# Stepwise mutation of a minibinder against a DUF4142 domain-containing protein

The target was a DUF4142 domain-containing protein from Pseudomonadota.

Target sequence: MRHFPTSFAVAVTLSALALPAFAADQPSDPQIAHIAYTAGDIDVKAGQLALEKSQNKAVRAFASDMVRDHKAVNDKALALVKKLNVTPEDNGTSKALSDQAAQKHDELSKLSGAAFDKAYVENEVAFHKTVDGALETTLIPSSSNSELKGLLQTGLKIFQGHLAHAEHLASTLK

Starting binder sequence: QEEMSDEEEAEEILFEVLGLIKDIAEILKSEEDKEELFDLYEEFQEYLEEGNLKEAKKYLRKFKKMLKEAQ

Computed backbone of the complex, before any changes:
Amino acid sequence: MRHFPTSFAVAVTLSALALPAFAADQPSDPQIAHIAYTAGDIDVKAGQLALEKSQNKAVRAFASDMVRDHKAVNDKALALVKKLNVTPEDNGTSKALSDQAAQKHDELSKLSGAAFDKAYVENEVAFHKTVDGALETTLIPSSSNSELKGLLQTGLKIFQGHLAHAEHLASTLK
Amino acid sequence: QEEMSDEEEAEEILFEVLGLIKDIAEILKSEEDKEELFDLYEEFQEYLEEGNLKEAKKYLRKFKKMLKEAQ
Repeated sequence: MRHFPTSFAVAVTLSALALPAFAADQPSDPQIAHIAYTAGDIDVKAGQLALEKSQNKAVRAFASDMVRDHKAVNDKALALVKKLNVTPEDNGTSKALSDQAAQKHDELSKLSGAAFDKAYVENEVAFHKTVDGALETTLIPSSSNSELKGLLQTGLKIFQGHLAHAEHLASTLK
Repeated sequence: QEEMSDEEEAEEILFEVLGLIKDIAEILKSEEDKEELFDLYEEFQEYLEEGNLKEAKKYLRKFKKMLKEAQ
């Protein structure tokens, strides 16, 4: 009982799954498309939660922007993969992003009022920094199709604009 | 030869504005100036959501001017 169920296996398993899958894998174009779409969809769902829970005007305006802007980018991504006859391919990175987002969504769902607003905006800052890093270091450099690379570069600019907005908003929340 | 739809034009304007917002926010030194920037951005978004491209383009030109003056 004392060695098997509680401490070491869970911690080691979690660390190994998160880091090696993303860092070690050079994603193909179908995997990159899946990762990019997944990231946009995560943020749409987070924004929708904020529109359900927040009564803060600035937070709601930001959340509305997240929903609309990421849907627009994801629609362009879907149109591109159809044009290229590419089927987005699930992968360890998309799964890790989705699992982490599901856990954060559950945590945010339990908050309300100012605590929700602060946690949502701080999560948006952290998430956008993570995706910007992945785009710069991995997704854009690994992409081979020029139209996909162009869309990823456009996506990076969009995420950077959103990050600047989220950082300002975080600075105003108490 | 293809004409750009209103939807495609709105997306181009949005994407260009978001890049400008990033560049301007990096240069602005005061939180008051950043507050004004993001107030203007939300006004722009309201026009874009309404499909009012004429007004949205006025904001695009305003952001370009703001970046040029901040440099």

Every structure and binding outcome described here was computed, and none was measured.

## Step 1: Lysine in place of Glu42

Glu42, on the binder's second helix, lay near the like-charged Asp65 of the target. Lysine in its place was predicted to weaken binding, and the starting design remained the current lead. Lys42 found no lasting partner, while the binder's Phe15 lost target Thr154 and its Glu35 lost a hydrogen bond to target His168. Removing the repulsion apparently did not make up for these losses.

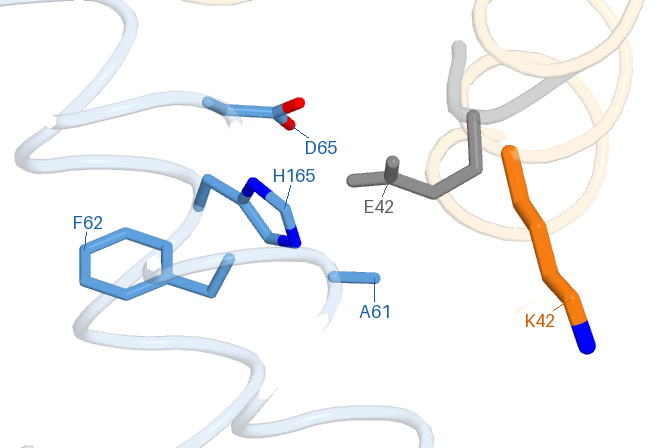
Lysine in place of Glu42 near target Ala61, Asp65 and His165, with the old side chain gray, the new one orange and target residues blue. Each close-up shows one of several predicted models, with close polar atoms joined by dashes; only those that persist from model to model count as bonds in the text.

## Step 2: Phenylalanine in place of Leu14

Leu14, on the binder's first helix, rested against target Asp69. When introduced at this position, phenylalanine greatly impaired predicted binding and was dropped. The variant could not be placed reliably on the target. A rigid ring may have been too bulky here.

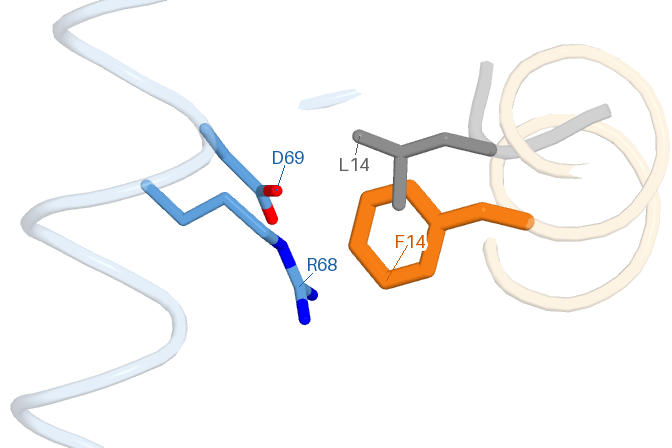
Phenylalanine in place of Leu14, with target Arg68 and Asp69.

## Step 3: Methionine in place of Phe38

Phe38, on the binder's second helix, lay against target Ala164, His165 and His168. With methionine in its place, predicted binding went down, and the mutation was not kept. The modelled arrangement was uncertain, but a flexible chain probably covered this patch less well than a flat ring.

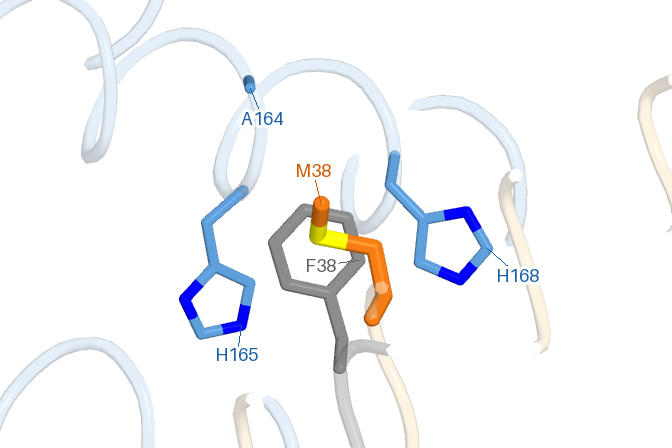
Methionine in place of Phe38, with target Ala164, His165 and His168.

## Step 4: Methionine in place of Tyr41

The binder's Tyr41, on the second helix, hydrogen-bonded to target Asp69 and leaned on His165. Methionine in its place greatly strengthened predicted binding, and this variant became the current lead.

Met41 only grazed target Asp65 and His165. On the binder's first helix, Leu18 took over contact with target Asp69 from Leu14 and left target His162, while Lys22 reached target Lys157 and Gly161. The slimmer side chain may have let the helices settle more favorably, outweighing the lost hydrogen bond.

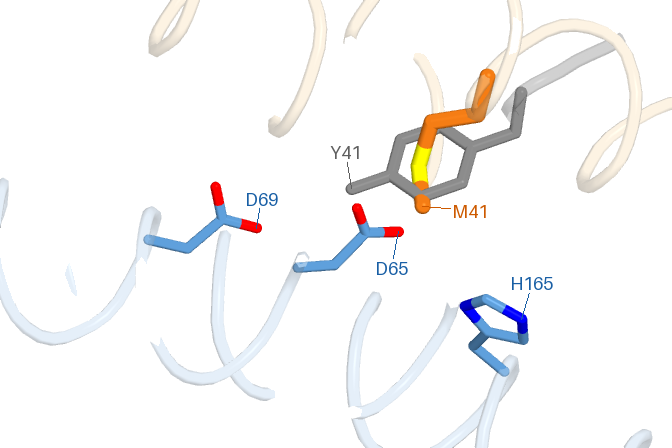
Methionine in place of Tyr41, with target Asp65, Asp69 and His165.

## Step 5: Glutamine in place of Glu35 and tyrosine in place of Leu48

On the binder's second helix, Glu35 touched and hydrogen-bonded to target His168, whereas Leu48 had no persistent partner. When introduced together, glutamine and tyrosine improved predicted binding, and both were carried forward.

Gln35 preserved the His168 contacts without a charge, and Tyr48 made no consistent contact. The binder's Met41 settled against target Asp65, and its Glu42 traded the repulsion from Asp65 for a salt bridge with target Lys57. These shifts may have helped, but neither mutation could be credited alone.

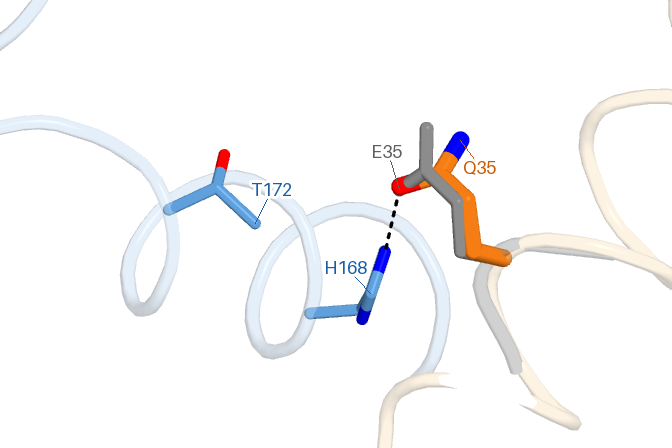
Glutamine in place of Glu35, with target His168 and Thr172.

## Step 6: Histidine in place of Leu14

In the current lead, the binder's Leu14 only brushed target Asp69 and Ala72. With histidine there, predicted binding fell sharply, and the mutation was discarded. His14 hydrogen-bonded to target Asp65 and Asp69, but the binder's Phe15 lost target Ala72, Val73 and Lys76. As with phenylalanine, a ring seemed to fit poorly here, and the new polar contacts apparently displaced more valuable packing.

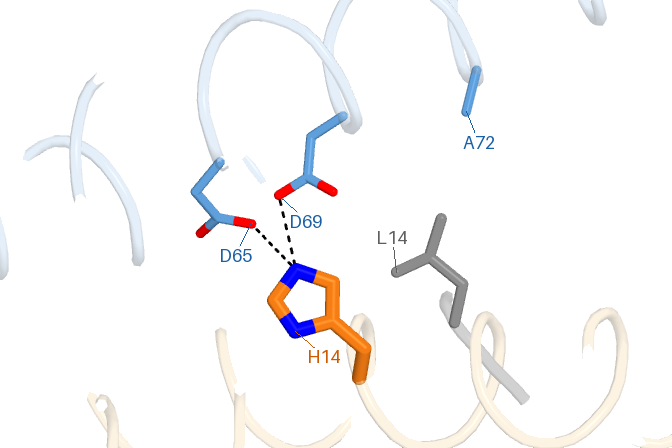
Histidine in place of Leu14, with target Asp65, Asp69 and Ala72.

## Step 7: Tryptophan in place of Phe38 and arginine in place of Glu49

The binder's Phe38 covered target Ala164, His165 and His168, and Glu49, farther along the same helix, formed a salt bridge with target Arg68. Tryptophan and arginine together greatly weakened predicted binding, and neither was kept.

Trp38 retained the same partners, but the binder's Glu31 and Lys34 lost His168. Arg49 paired with target Asp65 and touched Ala61, yet sat near the like-charged Arg68. The larger ring, the reversed charge or both could have been responsible.

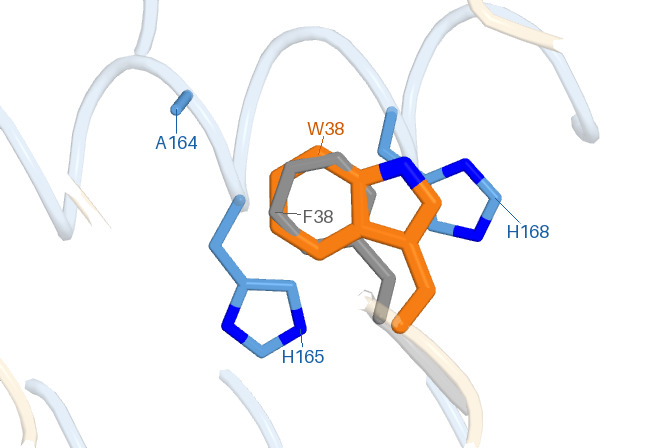
Tryptophan in place of Phe38, with target Ala164, His165 and His168 and the old binder overlaid on the new pose.

## Step 8: Histidine in place of Phe15

Phe15, on the binder's first helix, nestled among target Ala72, Val73, Lys76 and Ile158. When introduced here, histidine severely impaired predicted binding and was rejected. No dependable model of the complex emerged. A smaller, polar ring was probably a poor match for this largely nonpolar surface.

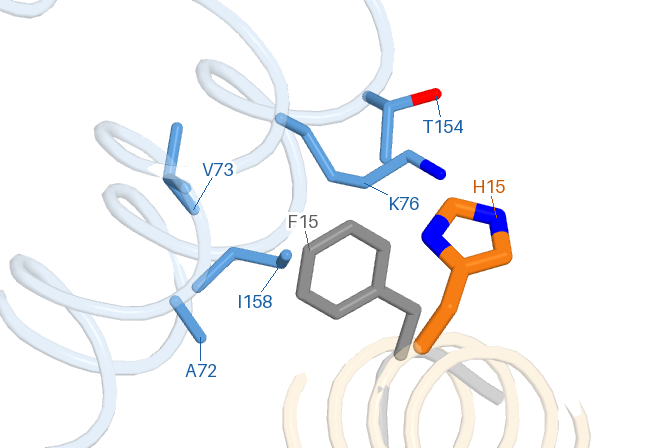
Histidine in place of Phe15, overlaid on the earlier design's pose, with target Ala72, Val73, Lys76, Thr154 and Ile158.

## Step 9: Valine in place of Leu18 and aspartate in place of Glu42

The binder's Leu18 spanned target Asp69 and Ile158, while its Glu42 touched target Ala61 and paired with Lys57. With valine and aspartate applied, predicted binding went down steeply, and the current lead was retained.

Val18 reached only Ile158, Asp42 lost the salt bridge and lay near the like-charged target Asp65, and the binder's Met41 lost Asp65. Both replacements may have been too short, though their effects could not be separated.

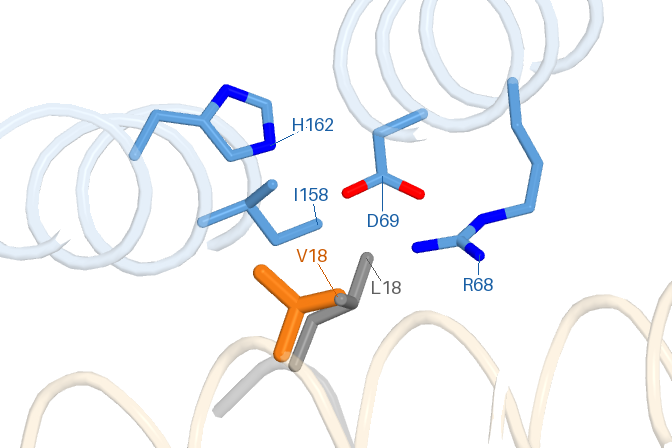
Valine in place of Leu18, with target Arg68, Asp69, Ile158 and His162.

## Step 10: Glutamine in place of Glu31

Glu31, early in the binder's second helix, hydrogen-bonded to target His168. Glutamine in its place was predicted to weaken binding and was not adopted. Gln31 kept that bond and added one to target Ser171, so the contacts did not explain the result.

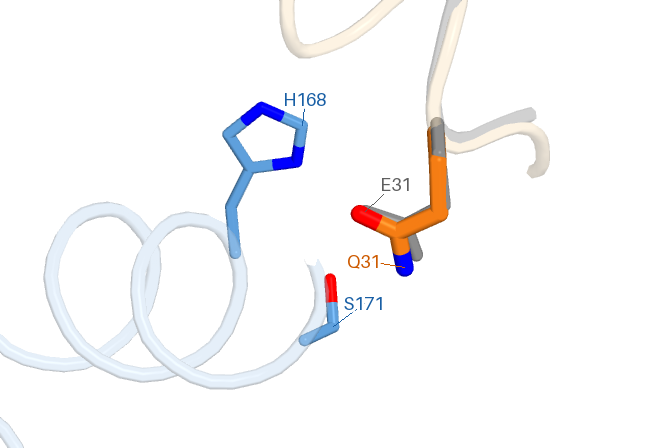
Glutamine in place of Glu31, with target His168 and Ser171.

## Step 11: Leucine in place of Lys22

Lys22, on the binder's first helix, stretched along target Lys157, Gln160 and Gly161. When introduced here, leucine greatly impaired predicted binding and was set aside. The variant's position on the target was unresolved. Shorter and branched, leucine may have been unable to lie along this surface while offering a charged tip to water.

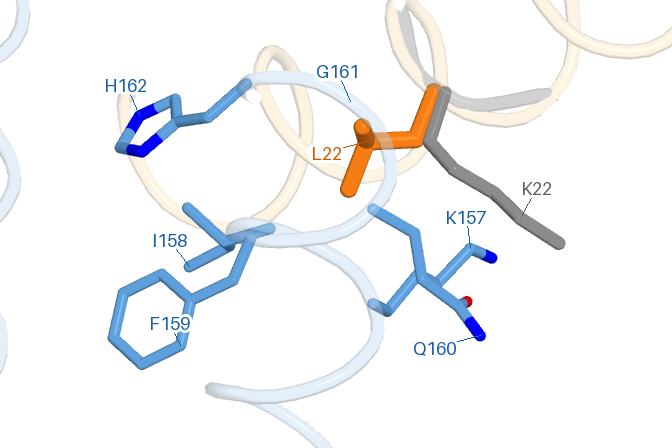
Leucine in place of Lys22, overlaid on the earlier design's pose, with target Lys157, Gln160 and Gly161.

## Step 12: Arginine in place of Glu11 and isoleucine in place of Leu18

On the binder's first helix, Glu11 formed a salt bridge with target Lys76, and Leu18 contacted target Asp69 and Ile158. With arginine and isoleucine applied, predicted binding dropped far below that of the current lead, and both were discarded. No trustworthy bound arrangement was found. Arginine could have repelled Lys76, and isoleucine, which branches near the backbone, could have disturbed the packing.

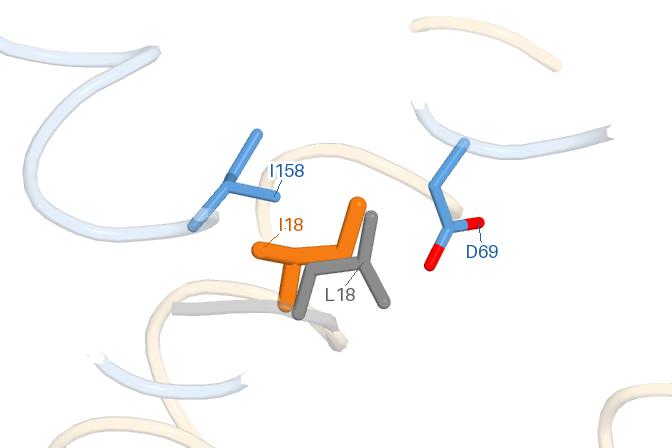
Isoleucine in place of Leu18, overlaid on the earlier design's pose, with target Asp69 and Ile158.

## Step 13: Serine in place of Gln45

Gln45, on the binder's second helix, made only glancing contact with target Asp65 and Arg68. Serine in its place strengthened predicted binding, and this variant became the current lead.

Ser45 hydrogen-bonded to both residues, probably because its small hydroxyl group could both donate and accept at close range. The gain came even though the binder's Glu42 lost its salt bridge with target Lys57 and its Glu49 approached the like-charged Asp65.

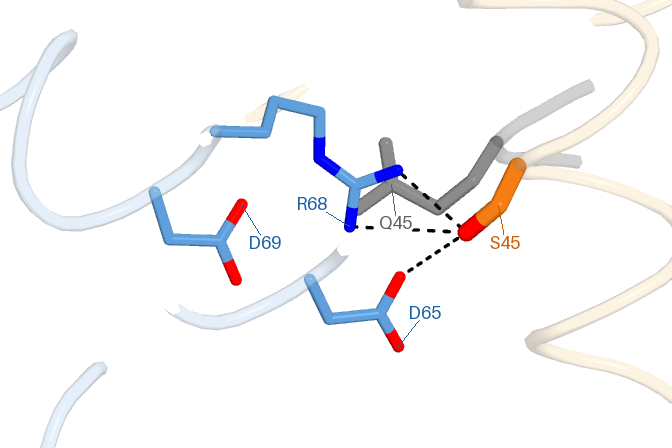
Serine in place of Gln45, with target Asp65, Arg68 and Asp69.

## Step 14: Tyrosine in place of Phe15 and tyrosine in place of Met41

The binder's Phe15 contacted target Ala72, Val73, Lys76, Thr154 and Ile158, and its Met41 rested on target Asp65. When introduced together, the two tyrosines impaired predicted binding, and neither was kept.

Tyr15 touched only target Thr154 and Lys157, and Tyr41 returned to target His165. The binder's Leu18 lost target Asp69 and its Lys22 lost Lys157, partly undoing step 4. Either the added hydroxyl at position 15 or the restored ring at position 41 could have contributed.

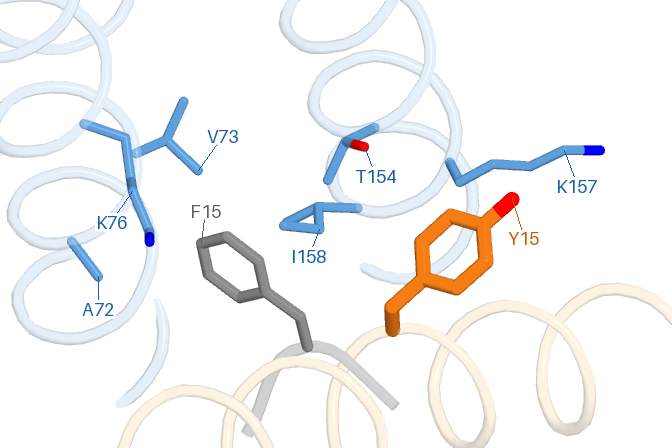
Tyrosine in place of Phe15, with target Ala72, Val73, Lys76, Thr154, Lys157 and Ile158.

## Step 15: Isoleucine in place of Phe38

The binder's Phe38 still lay across target Ala164, His165 and His168. With isoleucine in its place, predicted binding went down markedly, and the current lead stood. Ile38 touched only His165, the binder's Gln35 no longer nestled against His168, and its Met41 shifted from target Asp65 to His165. As with methionine, a nonpolar chain apparently could not replace the broad face of the ring.

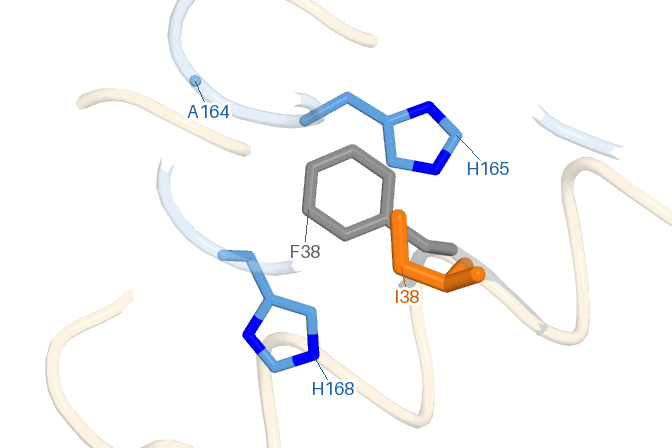
Isoleucine in place of Phe38, with target Ala164, His165 and His168.

## Step 16: Isoleucine in place of Leu18 and methionine in place of Glu42

The binder's Leu18 bridged target Asp69 and Ile158, and its Glu42 touched target Ala61. Isoleucine and methionine together greatly weakened predicted binding and were not kept. The modelled complex was too uncertain to interpret. Every variant with branching near the backbone at position 18 fared much worse, which suggested a need for leucine's shape, although each also carried a second mutation.

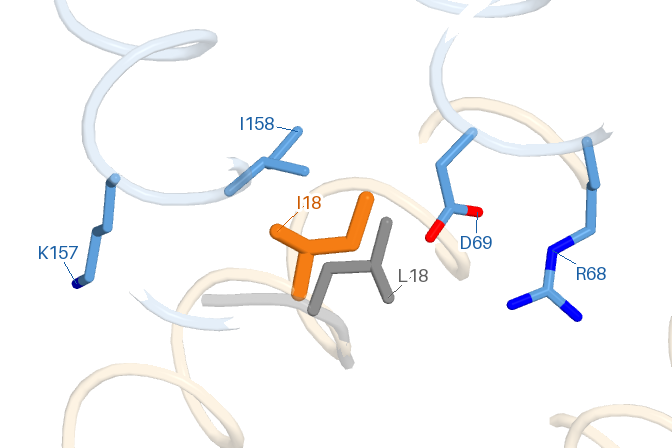
Isoleucine in place of Leu18, overlaid on the earlier design's pose, with target Arg68, Asp69, Lys157 and Ile158.

## The final design

The lead from step 13 was the best design overall, with a confidently modelled interface and far better predicted binding than the start. It carried glutamine in place of Glu35, methionine in place of Tyr41, serine in place of Gln45 and tyrosine in place of Leu48. In this model, the binder's Tyr48 lay against target Arg68, and its Asp23 formed a salt bridge with target Lys157.

Final binder sequence: QEEMSDEEEAEEILFEVLGLIKDIAEILKSEEDKQELFDLMEEFSEYYEEGNLKEAKKYLRKFKKMLKEAQ

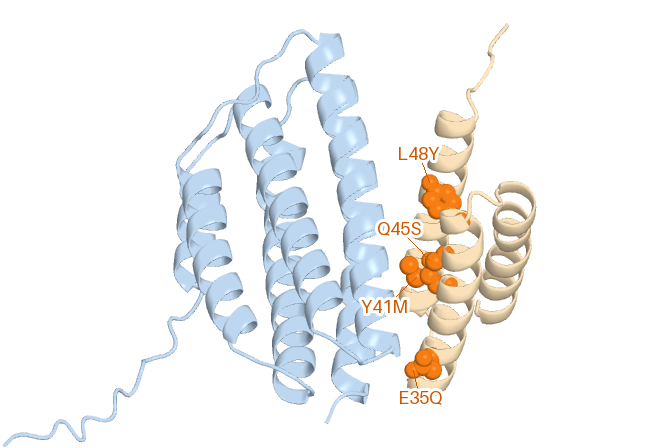
The whole final complex, with the target pale blue, the binder pale orange and side chains that differ from the start as orange spheres.

## What the target favored in a binder

On the binder's first helix, the predictions favored phenylalanine at position 15 for the surface around target Val73 and Ile158, leucine at 14, and lysine at 22 along target Lys157 to Gly161. Leucine at 18 and glutamate at 11, opposite target Lys76, also appeared preferable, though they were changed only in paired mutations.

On the second helix, the predictions favored phenylalanine at 38 against target Ala164, His165 and His168, with glutamate at 31 and a hydrogen-bonding residue at 35 beside His168. Near target Asp65 and Arg68, they favored a flexible methionine at 41, which gave the largest gain, and a small serine at 45. Glutamate was never bettered at 42 or 49.

The predictions disfavored rings at binder positions 14 and 41, polar rings at 15, nonaromatic side chains at 38 and leucine at 22. With less certainty, they also argued against tryptophan at 38, valine or isoleucine at 18, and positive charge opposite target Lys76 or Arg68. Added hydrogen bonds did not reliably improve predicted binding, and the leads all preserved the packing around both phenylalanines.